Recognition of a β-sheet surface by a helical minibinder

A protein that binds across β-strands has to satisfy side chains of very different character at close quarters. Nonpolar groups favor burial, whereas charged groups and exposed backbone give up their water at a cost unless they find new partners. The site considered here posed this problem, with leucine, valine and methionine lying among serines, lysines and acidic residues. It belonged to a putative secreted protein from Roseateles with a PEP-CTERM sorting signal/MYXO-CTERM domain, and the sequence used may be only one domain of that protein.

Target sequence: MIESGNLKKGGFEKQFGFTVAVEQFYSGYFRTHSKQSHDVLISSAVLTNGTELIALKKSVDEEELAGGRKVSYEVWTLPQTRLSAGDWKLDVMGEDSNSKAIGSFAGSFLPLANAVPEPQSFALAGLALAGALIAHRRRRKQA

The starting design was a 65-residue minibinder that met the target with two helices and the loops at either end.

Starting sequence: NPPPPLSEYSPDEQSEIMRSFFRKYYKQFLEKNKDKGLSYEEFNRKWEEVLEEKIKEFKRLYLPQ

Each variant was made from the best design so far and compared with it. All structures and effects on binding came from a computational model, and none was measured.

Variant 1. The paired replacements R23Q in helix 1 and Y40R in helix 2 were predicted to be strongly deleterious. R23 had formed a salt bridge with target E13, while Y40 had rested against target H38, L41 and V60 and hydrogen-bonded to target K58 and E74. The variant could not be placed reliably on the target. Glutamine lacks the charge for a salt bridge, and arginine would bring positive charge near target K58, so either replacement or both could have been responsible.

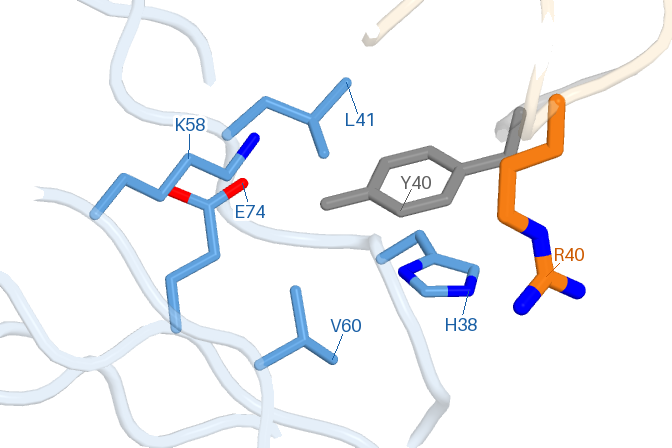
Y40R laid onto the earlier pose, with the old side chain in gray, the new one in orange, and target H38, L41, K58, V60 and E74 in blue. Dashes in these pictures mark polar contacts in a single prediction; the discussion ignores those that don't recur across predictions.

Variant 2. K59W, in helix 2, was also predicted to be highly deleterious. The lysine had lain against target L53 and donated a hydrogen bond to its backbone. No dependable binding geometry emerged with tryptophan, whose bulky, rigid ring probably could not reproduce the reach of a flexible chain with a polar tip.

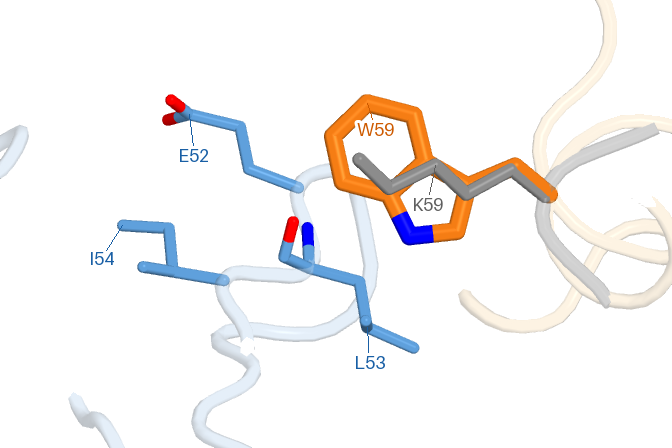
K59W laid onto the earlier pose, beside target E52, L53 and I54.

Variant 3. For L6P, in the N-terminal loop, the predicted effect was neutral. Proline gave up the leucine's contact with target G50, and hydrogen bonds were lost between the backbones of binder S7 and target G50 and between binder S15 and target Q15. In exchange, S15 bonded to target D91, binder Q14 met target G50, and binder M18 met target L53. The gains and losses may have offset each other, and the replacement was not kept.

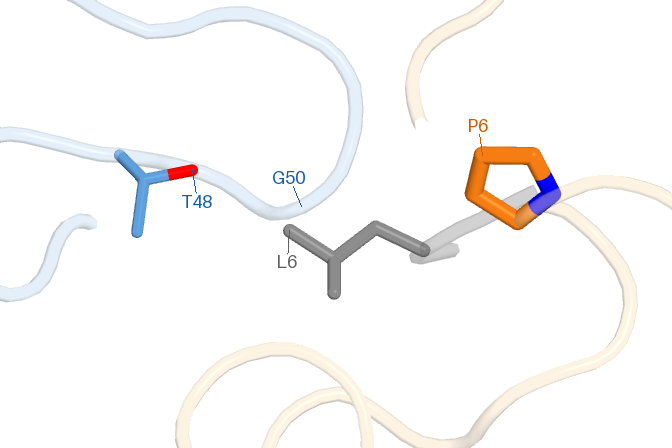
L6P near target T48 and G50.

Variant 4. L6I was predicted to be severely deleterious. Where leucine had touched target G50, its isomer left the whole binder without a trustworthy placement. Isoleucine branches closer to the backbone and might have altered the loop, but the contacts did not explain why it fared so much worse than proline.

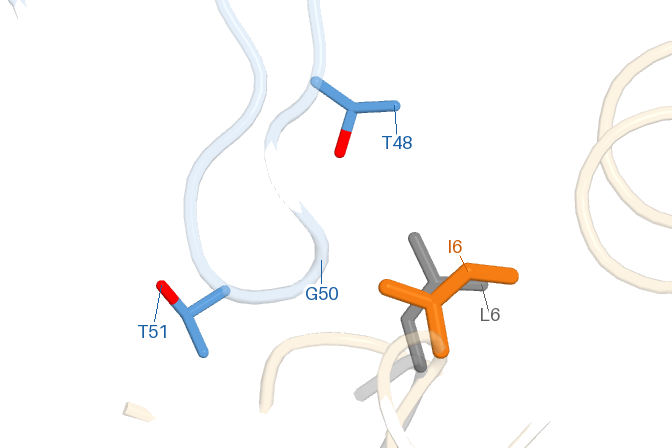
L6I with target T48, G50 and T51.

Variant 5. The helix 2 replacement L51G had a strongly deleterious predicted effect. L51 had covered target S44, and without this side chain the model found no convincing complex. Glycine both removes nonpolar surface and tends to destabilize helices, so the damage may have involved the binder's fold as well as its interface.

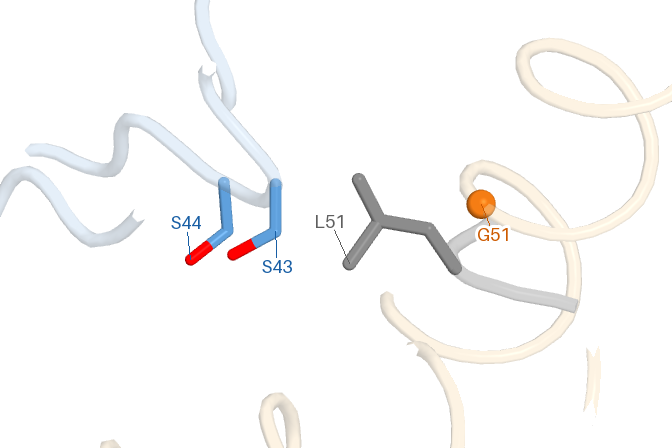
L51G opposite target S43 and S44.

Variant 6. Reversing a charge with K59E was predicted to be very deleterious. The bound arrangement became uncertain, leaving no new contacts to assign. A charged carboxylate cannot donate a hydrogen bond as lysine had to the backbone of target L53, which offered a plausible reason.

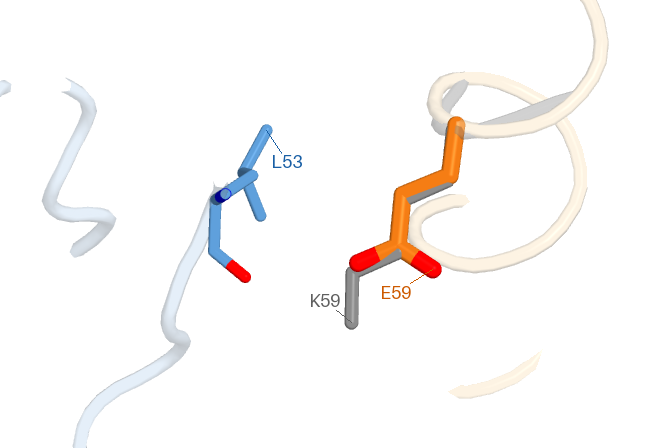
K59E superimposed on the earlier pose, next to target L53.

Variant 7. I55M, in helix 2, was predicted to be markedly deleterious. The isoleucine had only grazed target L53 and A55, yet the methionine variant could not be positioned with confidence. Such light contacts did not account for so large an effect, although the shape of isoleucine may have mattered to packing within the binder.

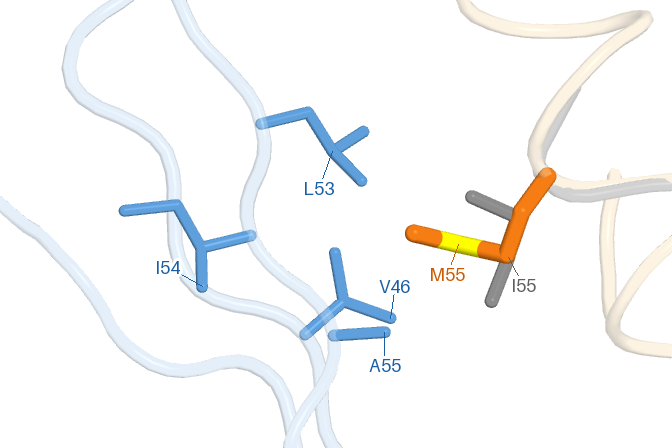
I55M laid onto the earlier pose, with target V46, L53, I54 and A55.

Variant 8. With K59V, the prediction was again strongly deleterious, and no reliable complex was obtained. Valine offers nonpolar surface, as the stem of lysine had to target L53, but it is much shorter and has no side-chain donor for that residue's backbone. Either shortcoming could have contributed.

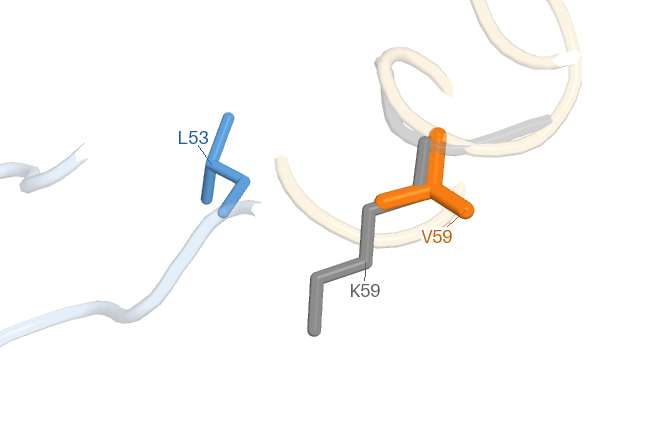
K59V overlaid on the earlier pose, beside target L53.

Variant 9. L63T, in the C-terminal loop, was predicted to be highly deleterious. Leucine had nestled against target T51, E52 and L53, whereas the threonine variant had no well-defined binding mode. A smaller, more polar side chain was probably a poor cover for this stretch, where a target loop ran into a strand.

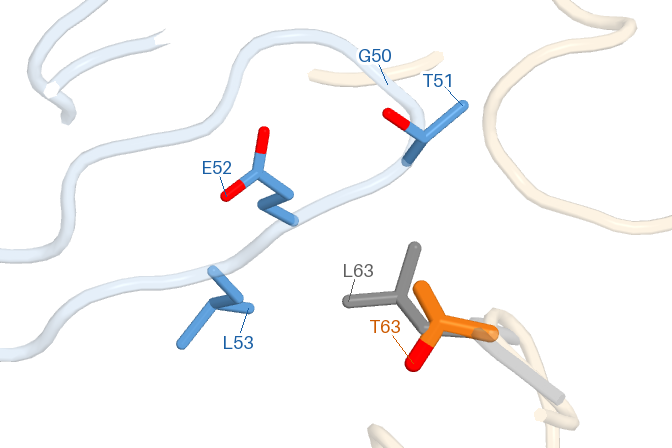
L63T laid onto the earlier pose, against target G50, T51, E52 and L53.

Variant 10. L6Y was predicted to be beneficial, and this variant displaced the starting sequence as the best design so far. Tyrosine only brushed target G50, against which leucine had packed, and the backbone hydrogen bond from binder S7 to that glycine disappeared. At the other end of the binder, P64 gained a contact with target T51. The benefit may have come from a small shift in how the binder sat, since the tyrosine's own contacts did not explain it.

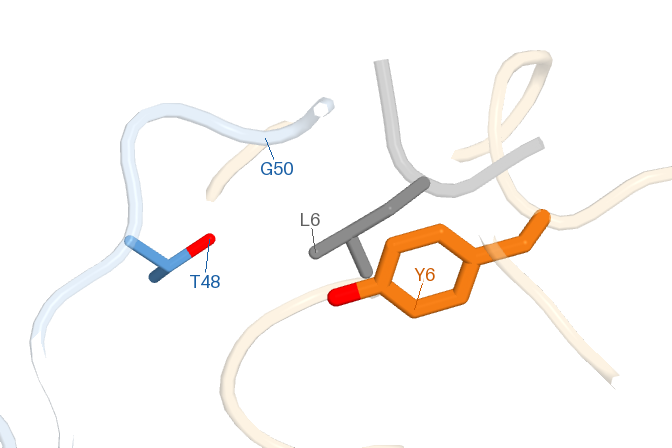
L6Y near target T48 and G50.

Variant 11. Adding M18R in helix 1 brought a further predicted benefit, and it was carried forward with L6Y. Methionine had lain across target V46, T48 and D91. Arginine kept the contact with target T48 and formed a salt bridge with target D91, giving a charged partner to an acid that had faced a nonpolar side chain. This pairing apparently outweighed the loss of contacts elsewhere, between binder S15 and target K89, binder R19 and target D91, and binder R23 and target M93.

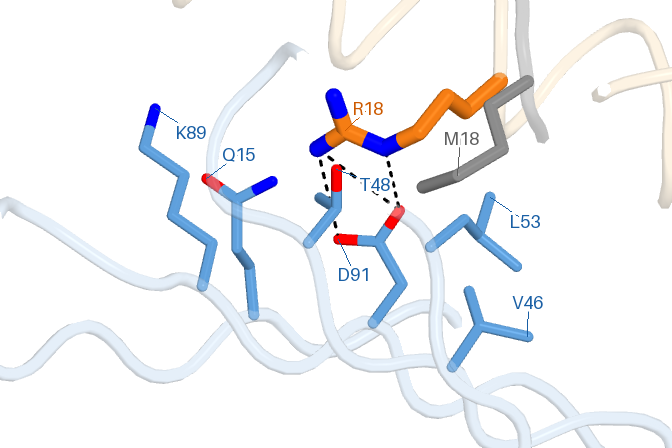
M18R among target Q15, V46, T48, L53, K89 and D91.

Variant 12. W47P, in helix 2, was predicted to be severely deleterious. The tryptophan had hydrogen-bonded to the backbone of target S43, and the proline variant yielded no credible docked structure. Proline lacks the indole donor and also disrupts helices, and the two effects could not be separated here.

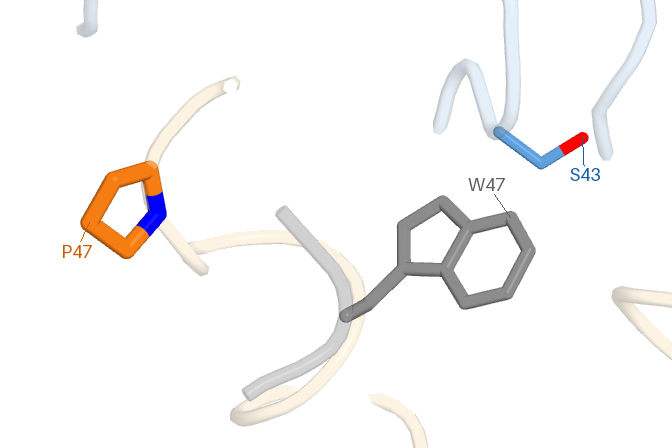
W47P superimposed on the earlier pose, beside target S43.

Variant 13. K59M was predicted to be strongly deleterious. Methionine still packed against target L53, but the hydrogen bond to its backbone was gone, as was the contact of binder P64 with target T51. Because methionine approximates the shape of lysine without its ammonium group, the result suggested that packing alone was insufficient. A need for a charged donor on a long, flexible chain would also fit the tryptophan, glutamate and valine results.

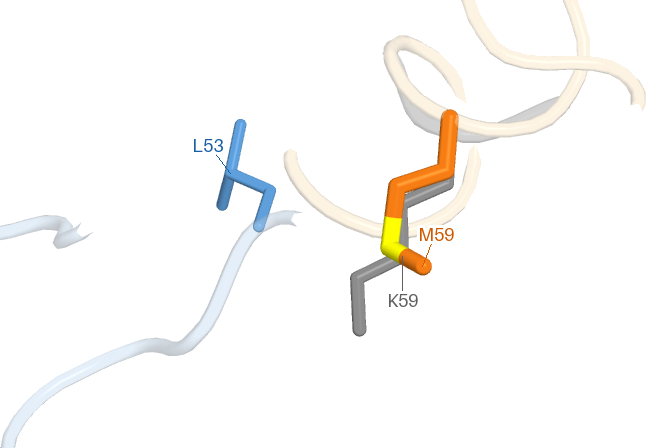
K59M next to target L53.

Variant 14. The predicted effect of Q14T, in helix 1, was highly deleterious. Glutamine had made only glancing contact with target G50, and threonine made no consistent contact with the target. The lower helix propensity of threonine might have played a part, but the interface itself gave no clear explanation.

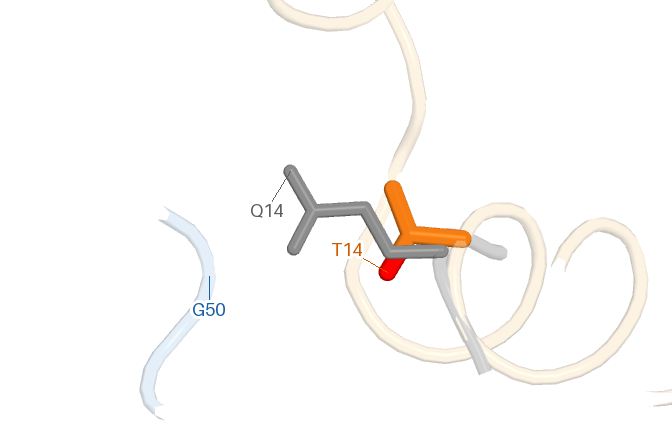
Q14T near target G50.

Variant 15. P64N, in the C-terminal loop, was predicted to be neutral and was not retained. Asparagine lost the proline's contact with target T51 and found no lasting substitute. That contact therefore seemed to contribute little, making it a doubtful explanation for the earlier benefit of L6Y.

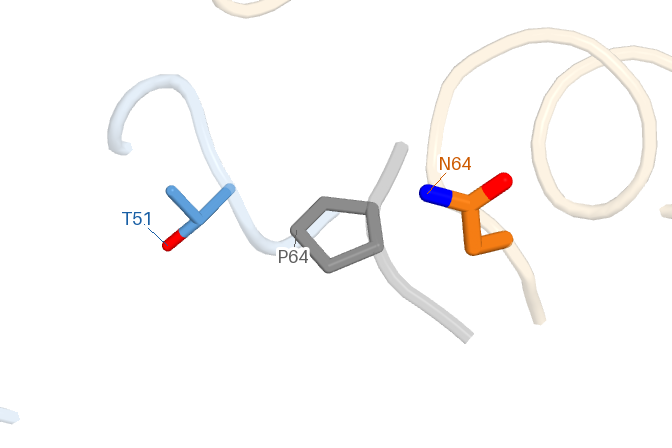
P64N beside target T51.

Variant 16. Truncating the tryptophan with W47A was predicted to be very deleterious. Alanine lost the bond to the backbone of target S43 and did not engage the target. Binder L51 and I55 gained contacts with target W76 and V46, respectively, but binder Y40 lost its hydrogen bond to target K58, and binder L63 and P64 parted from target E52 and T51. Since alanine suits a helix, the missing indole was the simplest explanation common to this variant and W47P.

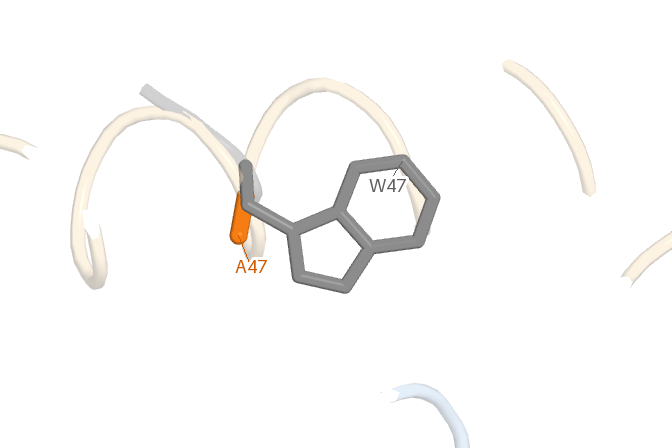
W47A with the earlier binder laid onto the new pose and no target residue close enough to be drawn.

Variant 17. R19L in helix 1 and N44T in helix 2 were together predicted to be beneficial, and both entered the best design so far. R19 had packed and formed a salt bridge with target E13, whereas leucine lay against target D91 and M93. N44 had packed and hydrogen-bonded with target K58, whereas threonine only skimmed target L41 and K58. Binder F22 and F43 gained contacts with target M93 and L41, respectively, and binder S15 regained its hydrogen bond to target K89. Better nonpolar packing may have repaid the lost polar interactions, but neither replacement could be credited alone.

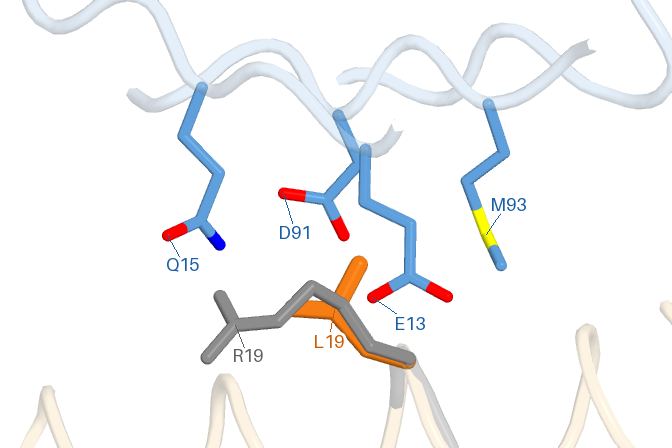
R19L with target E13, Q15, D91 and M93.

Variant 18. The combination of S15Y and L30R, both in helix 1, was predicted to be strongly deleterious. S15 had hydrogen-bonded to target Q15 and K89, and L30 had just reached target E95. The variant had no secure placement on the target. Tyrosine may have been too large for the serine's polar niche, or arginine may have disturbed packing around position 30, and the pair did not distinguish these possibilities.

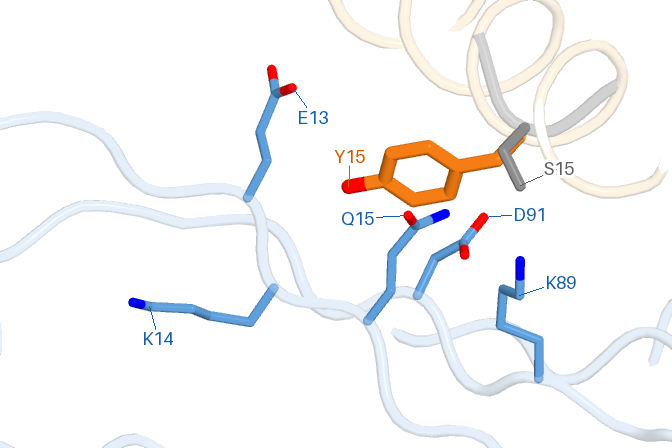
S15Y laid onto the earlier pose, among target E13, K14, Q15, K89 and D91.

The best design overall was variant 17, which carried L6Y, M18R, R19L and N44T. Together these replacements were predicted to be strongly beneficial relative to the starting design, and the interface was modelled with confidence.

Final sequence: NPPPPYSEYSPDEQSEIRLSFFRKYYKQFLEKNKDKGLSYEEFTRKWEEVLEEKIKEFKRLYLPQ

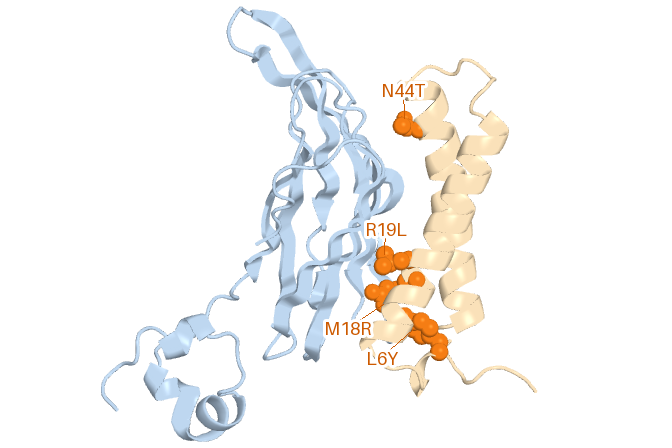
The final complex, with the target in pale blue, the binder in pale orange, and side chains that differ from the start as orange spheres.

The predictions favored a binder that combined nonpolar packing with well-placed polar partners. Along helix 1, this meant arginine at position 18 to pair with target D91. The preferred design also had L19 and F22 over target M93, a small hydrogen-bonding S15 beside target Q15 and K89, R23 paired with target E13, and Y26 bonded to target E95, although none of these was tested alone. The same caution applied in helix 2 to T44, to the salt bridge from E48 to target K58, and to Y40, which supplied both a ring for packing and a hydroxyl for hydrogen bonding. Tyrosine was preferred at binder position 6, for reasons that remained unclear.

The clearest predicted requirements were tryptophan at binder position 47 and lysine at 59, which both packed against the target and hydrogen-bonded to its backbone, at target S43 and L53 respectively. Leucines were favored at binder positions 51 and 63 to cover target S44 and the target segment from T51 to L53. The predictions argued against removing those hydrogen-bond donors, shrinking those leucines, or putting glycine or proline into the binding face of helix 2. They also argued against treating lightly contacting binder residues, such as Q14 and I55, as free to change.